# Shaping a minibinder for an oak ankyrin repeat protein

The target is an ankyrin repeat protein from the oak Quercus lobata, possibly a single domain of it. The site is a surface of short helices and connecting loops, which a 75-residue minibinder meets with two helices.

Target sequence: MKADVFGWTPPHYAAYFGNFEVVRLFSENNNISLAYERDIQGMSALHNSAMEGHCDVMSAIIEKFPYTCELLDNRGRTALHLAAESGRTKAVKILLSSLAFQDLINEQENDEGNTAMHLDAIKRR

Starting binder: MEDRVENWKEALELVKAHKEMYERKYRDAMRSLKKMGDDEEGKKERERLKKRHEKLMKRFDKVIETLEELIREAQ

Structure prediction before any mutation:
Amino acid sequence: MKADVFGWTPPHYAAYFGNFEVVRLFSENNNISLAYERDIQGMSALHNSAMEGHCDVMSAIIEKFPYTCELLDNRGRTALHLAAESGRTKAVKILLSSLAFQDLINEQENDEGNTAMHLDAIKRR
Amino acid sequence: MEDRVENWKEALELVKAHKEMYERKYRDAMRSLKKMGDDEEGKKERERLKKRHEKLMKRFDKVIETLEELIREAQ
């Protein structure tokens, strides 16, 4: 599905308006490229849902595509930054919890064979 | 009265608390890695953890700076 003149794809619109069913269908199809699509401001669907405080939509995106939490818009802002700036405190809580999970995943991807002992040391402290 | 400012203050407290938690976790992880040895592999793992920690702290600091500015301007 093509983006419009603002760079918005259907996931961008669904995330902005909080359309959980559309986001759930998109997430169940495991369409990685659409999860990472950026609009003309560099914003992904996750950025849109975080800015608007649509926590069920955010959670659906994060569950399937946790690395979208690392995406930066054109101003260097994560979804956490946008949620905080927009005063979306519930969204901030969700994103803070997901940030801890994302940090552990990133360590595994960078050094899968060598990180188990280091992850155990971090978790235990 | 202004719920937006209260939301920013709550978000600020949450982000600061998480930053402090990660600072403690980082210190504990570095202590544990140092106990495992100072060979080249151990030094590489400590440097990798340091780089990831610095990236995470930058993300927290950017959000904290934005929230503090928003709260300051609204007062």

Nothing here is measured in a lab: both the structures and the effects of each change are computed. Every candidate carries substitutions in the binder and is compared with the template, the best design so far.

## 1. What do N7L, E10T and M36I do?

Together they are predicted to be severely damaging, and no reliable complex emerges. In the template, N7 hydrogen-bonds to the backbone of target G87, and E10 forms a salt bridge with target K93. Leucine's side chain cannot hydrogen-bond and threonine has no charge, so either loss may matter. M36 has no lasting contact.

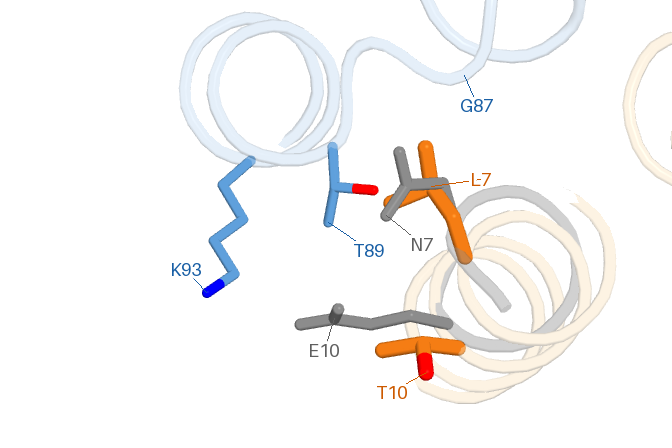
N7L and E10T overlaid on the template's pose near target G87, T89 and K93, with old side chains gray, new ones orange and target residues blue. The close-ups each come from a single predicted structure, whose polar contacts are dashed; the description keeps to bonds found in a majority of the models.

## 2. How do W8M and A11V fare?

This is a much poorer predicted binder, with no dependable placement. The template's W8 hydrogen-bonds to the backbone of target E85, while A11 rests on target V92. Methionine lacks tryptophan's ring NH, a possible cause, though this pair cannot separate the two effects.

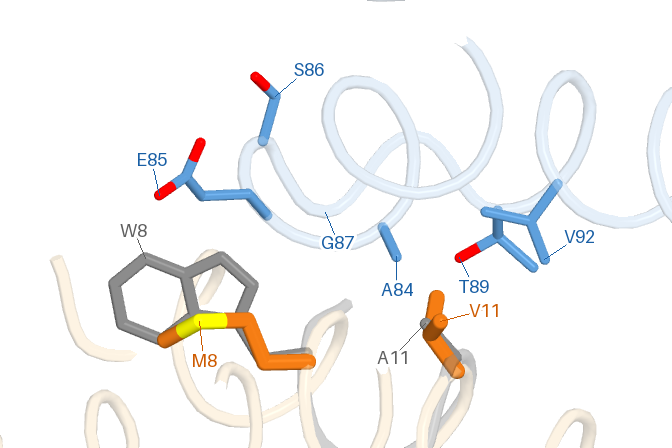
W8M and A11V near target E85, T89 and V92.

## 3. What follows from W8R, E10Y and R59Y?

The modelled interface deteriorates sharply, leaving the binder's position uncertain. Besides altering W8, the candidate removes the charge that pairs E10 with target K93. It also puts a rigid ring where flexible R59 lies against target L72 and T78. No single substitution can be blamed.

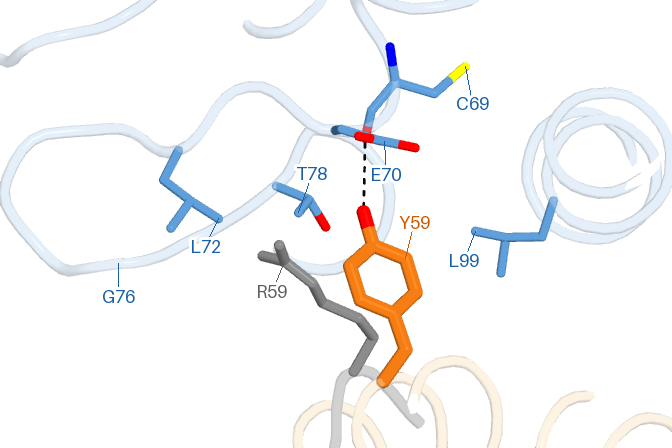
R59Y near target L72, G76 and T78.

## 4. What about E45D, R48L and K62S?

They are predicted to impair binding greatly. The binder shifts, D45 meets target I122, and L48 holds no contact. K62 had reached the backbone of target R75 and G76, whereas the short serine hydrogen-bonds only to target H81. Losing that loop anchor plausibly contributes.

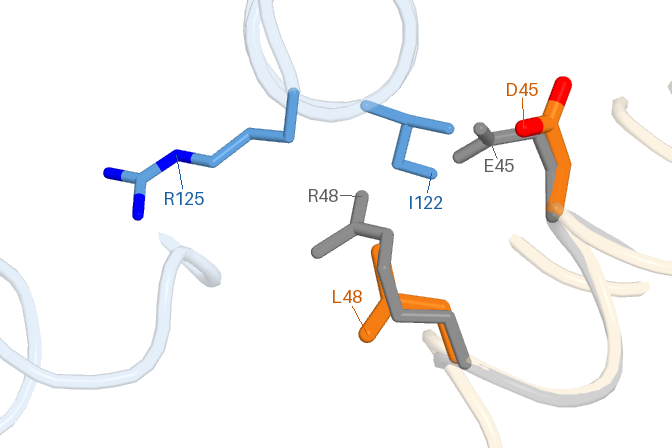
E45D and R48L near target I122 and R125, with the old binder overlaid on the new pose.

## 5. How do A11V and L33I compare?

They are predicted to be tolerated, without a gain, so the template stays. In a shifted pose, V11 touches target A84 and T89 as well as V92, and I33 finds target H118. Losses, including the salt bridge from E10 to target K93, may offset this. Valine's acceptability here casts suspicion on W8M in candidate 2.

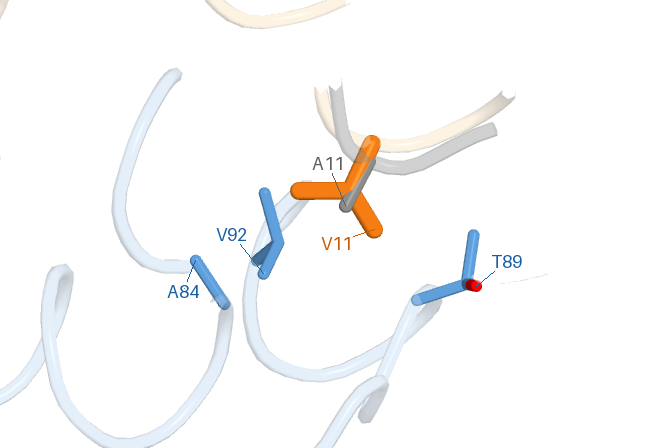
A11V beside target A84, T89 and V92.

## 6. What happens with W8I, E45V and R52N?

The candidate is far less likely to bind, by the model, which finds no convincing arrangement. Isoleucine cannot reproduce W8's side-chain hydrogen bond, and neutral asparagine cannot replace R52's salt bridges to target D103 and E107. Both are likelier causes than the change at E45, which only grazes target H118.

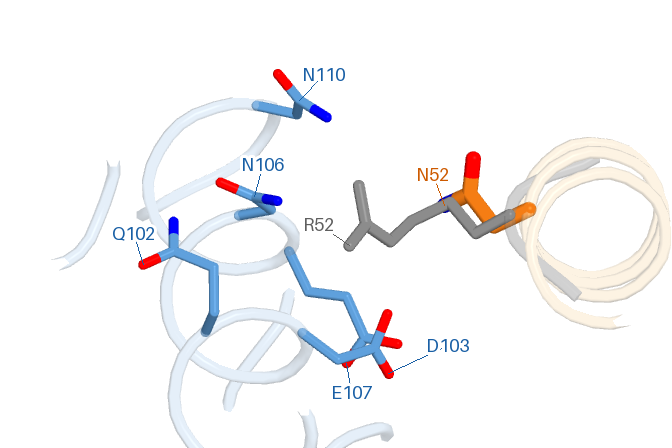
R52N overlaid on the template's pose near target D103 and E107.

## 7. Do Y22R, R48A and L49S make a difference?

Predicted binding is essentially unchanged, and the template stands. Y22's packing and hydrogen bond at target A100 give way to a salt bridge between R22 and target D103, while A11 loses contact with target V92. Neither A48 nor S49 engages the target. The result looks like an even trade.

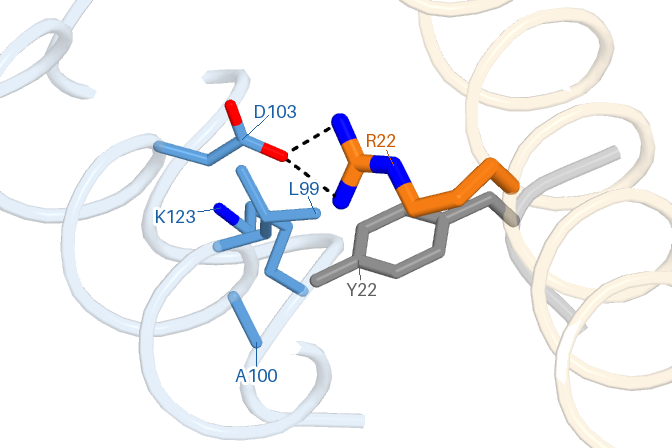
Y22R near target A100 and D103.

## 8. What comes of A11E, L14M and R52Q?

The modelled interface deteriorates badly. The binder moves, and E11 hydrogen-bonds to target H118 instead of sitting on V92, perhaps because a charge suits that nonpolar spot poorly. M14 loses leucine's contact with target K93, and Q52 forfeits arginine's salt bridges.

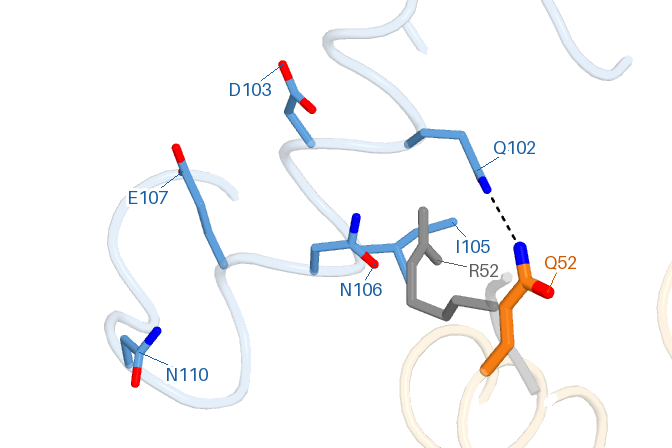
R52Q near target D103, I105 and E107.

## 9. What is the effect of R52M and K55I?

They are predicted to impair binding. Both remove positive charges, breaking R52's salt bridges to target D103 and E107 and K55's to target E70. In the shifted pose, M52 lies on target Q108, and binder L56 and F60 leave target L99. Nonpolar side chains seem a poor match for these acidic partners.

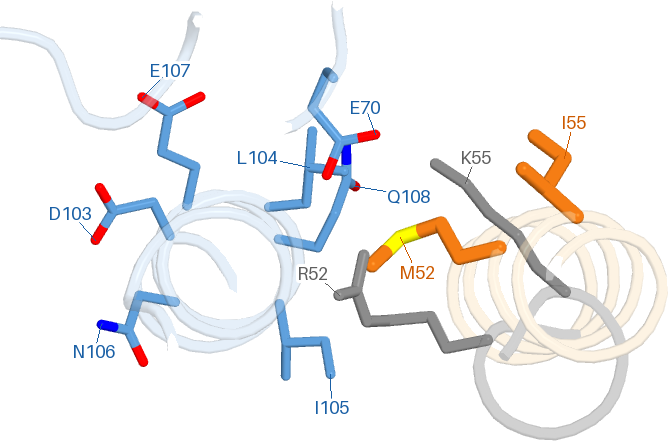
R52M and K55I near target E70, D103, E107 and Q108.

## 10. Where do R52L and L56I lead?

They give a far poorer predicted binder. L52 and I56 merely brush the region around target L104 as the binder moves, giving up the salt bridges and the packing on target L99. Every replacement of R52 tried has removed its charge and fared worse, which suggests the charge matters, although none was made alone.

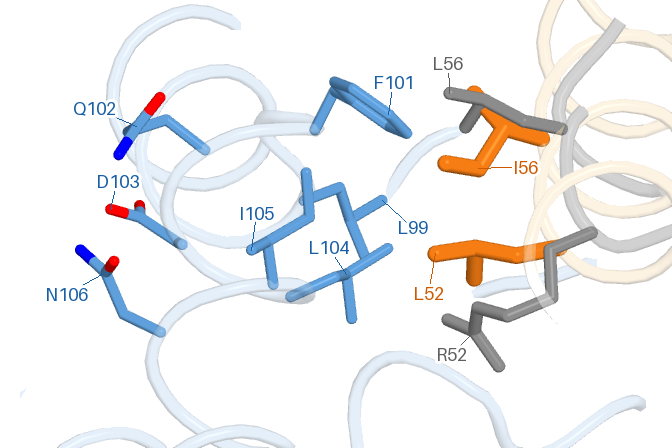
R52L and L56I near target L99, D103 and L104.

## 11. How does the binder respond to A11I and H18F?

The pair is predicted to be advantageous and becomes the template. Where alanine touched only target V92, I11 also reaches A84, G87 and T89. F18 keeps histidine's contact with target L96 but offers a more hydrophobic ring. Fuller nonpolar packing probably outweighs the lost backbone hydrogen bond from N7 to target T89, with the credit shared between the substitutions.

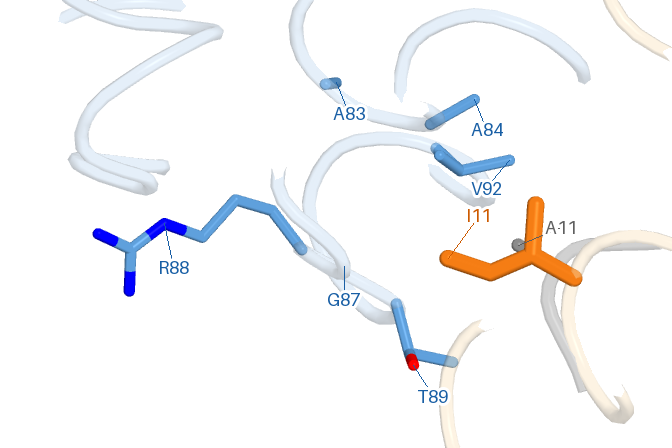
A11I among target A84, G87, T89 and V92.

## 12. What do R4L, Y22R and A29R bring?

They are predicted to improve binding, and all are carried forward. R22 trades tyrosine's packing on target L99 for a salt bridge to D103, and previously unengaged position 29 pairs with target D111. Binder K25 now pairs with target E107, and F18 spreads onto target L99 and A100. L4 makes only glancing contact. Charge complementarity likely helps, although Y22R brought no net gain in candidate 7.

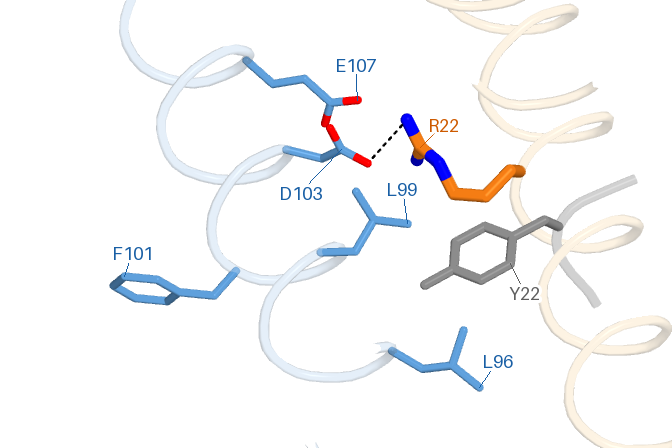
Y22R near target L99, D103 and E107.

## 13. What changes with W8R, K16Q and E45R?

The set is predicted to be tolerated but no better, and is not kept. R8 preserves the hydrogen bond to the backbone of target E85, suggesting that a donor matters more than a ring here and that candidate 3 may have suffered from its other substitutions. R45 loses glutamate's hydrogen bond to target N110, and position 16 stays out of contact.

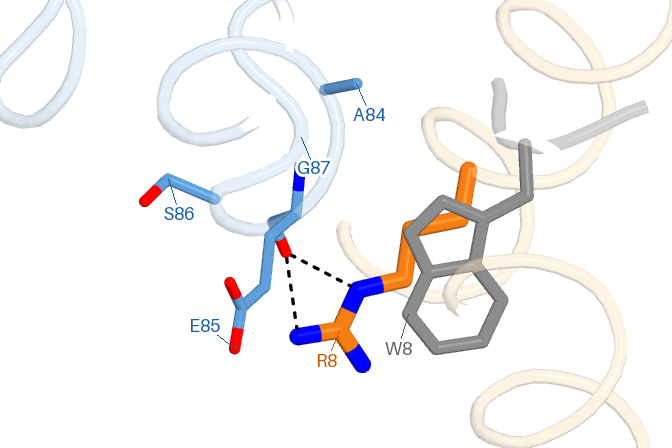
W8R near target E85, S86 and G87.

## 14. How do L49S and T66V turn out?

The candidate is less likely to bind, by the model. Valine resembles threonine in shape and still touches target E85, but lacks the hydroxyl that hydrogen-bonds to target H81. That is the likelier cause, since position 49 has no lasting contact and L49S was accommodated in candidate 7, on an earlier template.

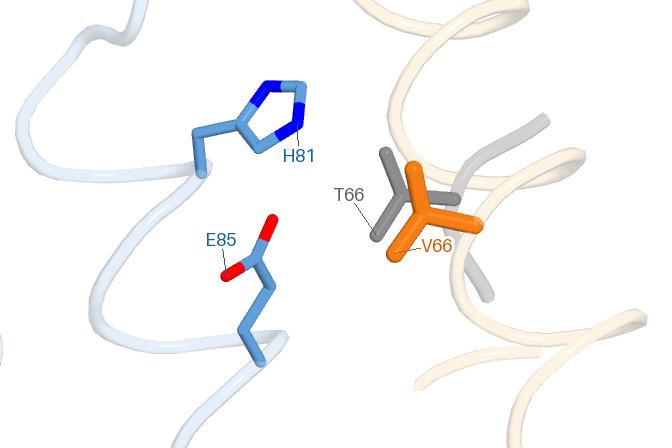
T66V beside target H81 and E85.

## 15. What results from E6R and A17G?

They are predicted to be highly damaging. Neither position holds a target contact before or after, so direct contacts do not explain this. Glycine may destabilize the first helix. Elsewhere, binder K55 and L56 lose their respective contacts with target E70 and L99.

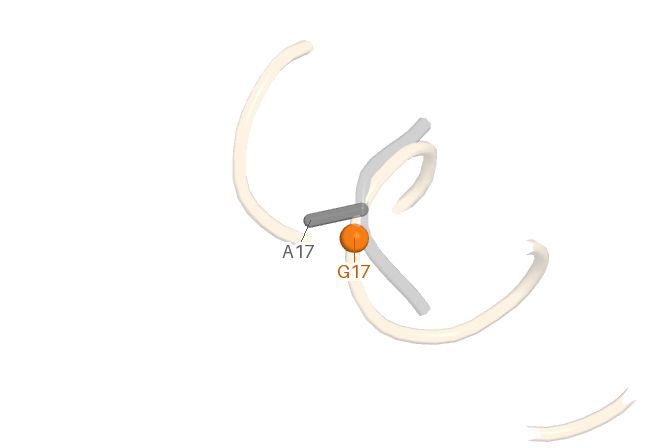
A17G, with no target residue near enough to draw.

## 16. Do E41H and E45R alter the picture?

The modelled interface is about as good as before, so the template remains. R45 exchanges the hydrogen bond to target N110 for a salt bridge to D111, while position 41 stays unengaged. The gain may be balanced by binder K25 releasing target E107 and F18 leaving target L99.

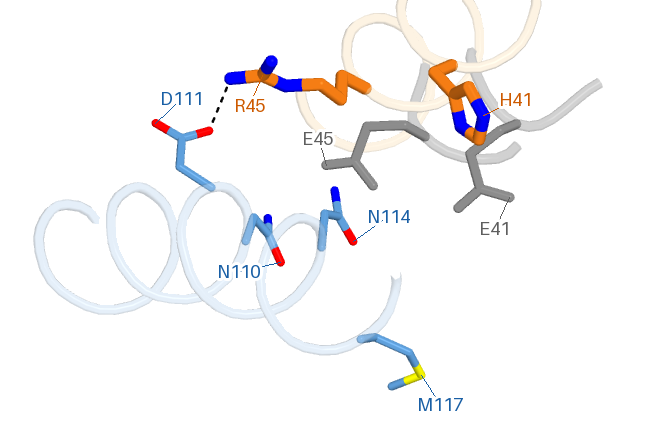
E45R and E41H, shown with target N110 and D111.

## 17. What is the outcome of I11E, R29A and K62R?

This is a much poorer predicted binder. E11 leaves isoleucine's niche by target A84, G87 and T89 and lies against V92, K93 and L96. A29 cannot pair with target D111. R62 keeps its charge yet loses lysine's hydrogen bonds to the target loop. Each loss could contribute.

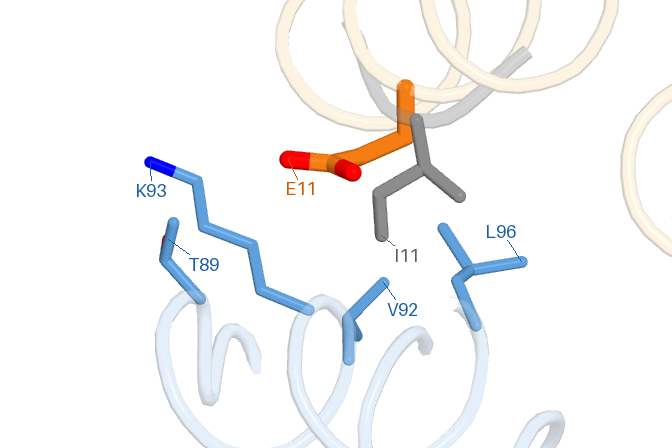
I11E near target T89, V92, K93 and L96, with the old binder overlaid on the new pose.

## 18. What do L14F, K25A and L67F produce?

Binding is predicted to suffer severely, and no trustworthy pose remains. In the template, L14 rests on target K93 and L67 on target A84, where larger rings may crowd the interface. K25A also removes the charge paired with target E107.

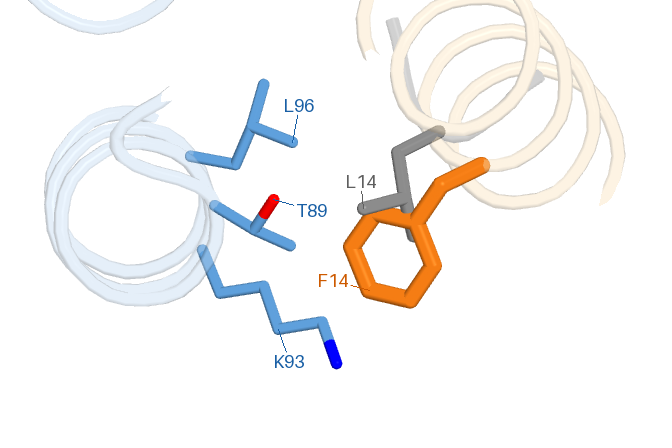
L14F near target T89, K93 and L96.

## 19. How about S32A and R48N?

They are predicted to be neutral and are not adopted. Neither position has a lasting target contact in either form, which may explain the tolerance. Binder E45 and L56 lose their respective contacts with target N110 and L99 at no evident cost.

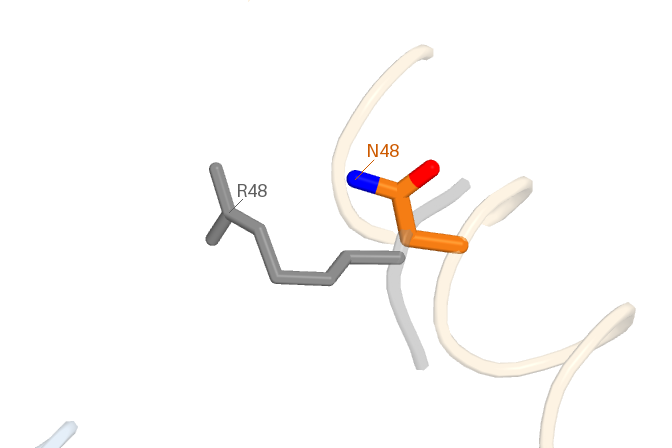
R48N, with no target residue close enough to show.

## What does this target want from a binder?

The best design is candidate 12, which carries R4L, A11I, H18F, Y22R and A29R. It is a far better predicted binder than the start, with a confidently modelled interface.

Final binder: MEDLVENWKEILELVKAFKEMRERKYRDRMRSLKKMGDDEEGKKERERLKKRHEKLMKRFDKVIETLEELIREAQ

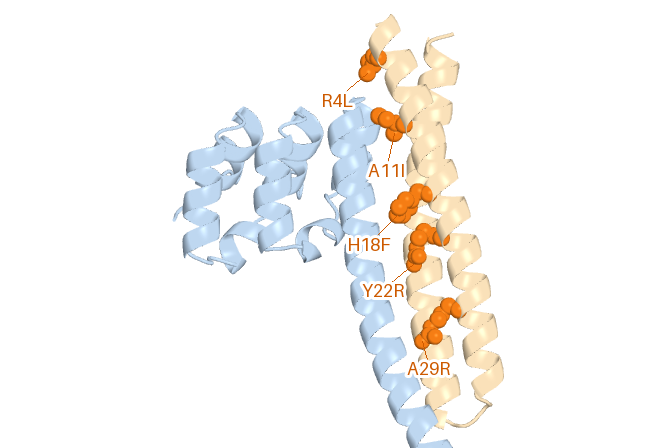
The final complex, with the target pale blue, the binder pale orange and side chains that differ from the start as orange spheres.

The predictions favor a hydrophobic center, with binder I11 against target A84, G87, T89 and V92, F18 over target L96, L99 and A100, and L56 and F60 also on target L99. Beside it they favor positive side chains facing the target's acids: R22 and R52 for D103, K25 for E107, R29 for D111 and K55 for E70.

They also favor keeping the polar anchors: N7 and a donor at position 8 for the target backbone at G87 and E85, E10 for target K93, lysine at 62 for the target's R75–G76 loop, and threonine at 66 for target H81. Binder positions 32, 45 and 48 appear more forgiving.

The predictions disfavor glutamate at 11, an uncharged residue at 52, glycine at 17 and added bulk at 14 and 67. Since every candidate combines substitutions, these preferences are inferences about individual positions.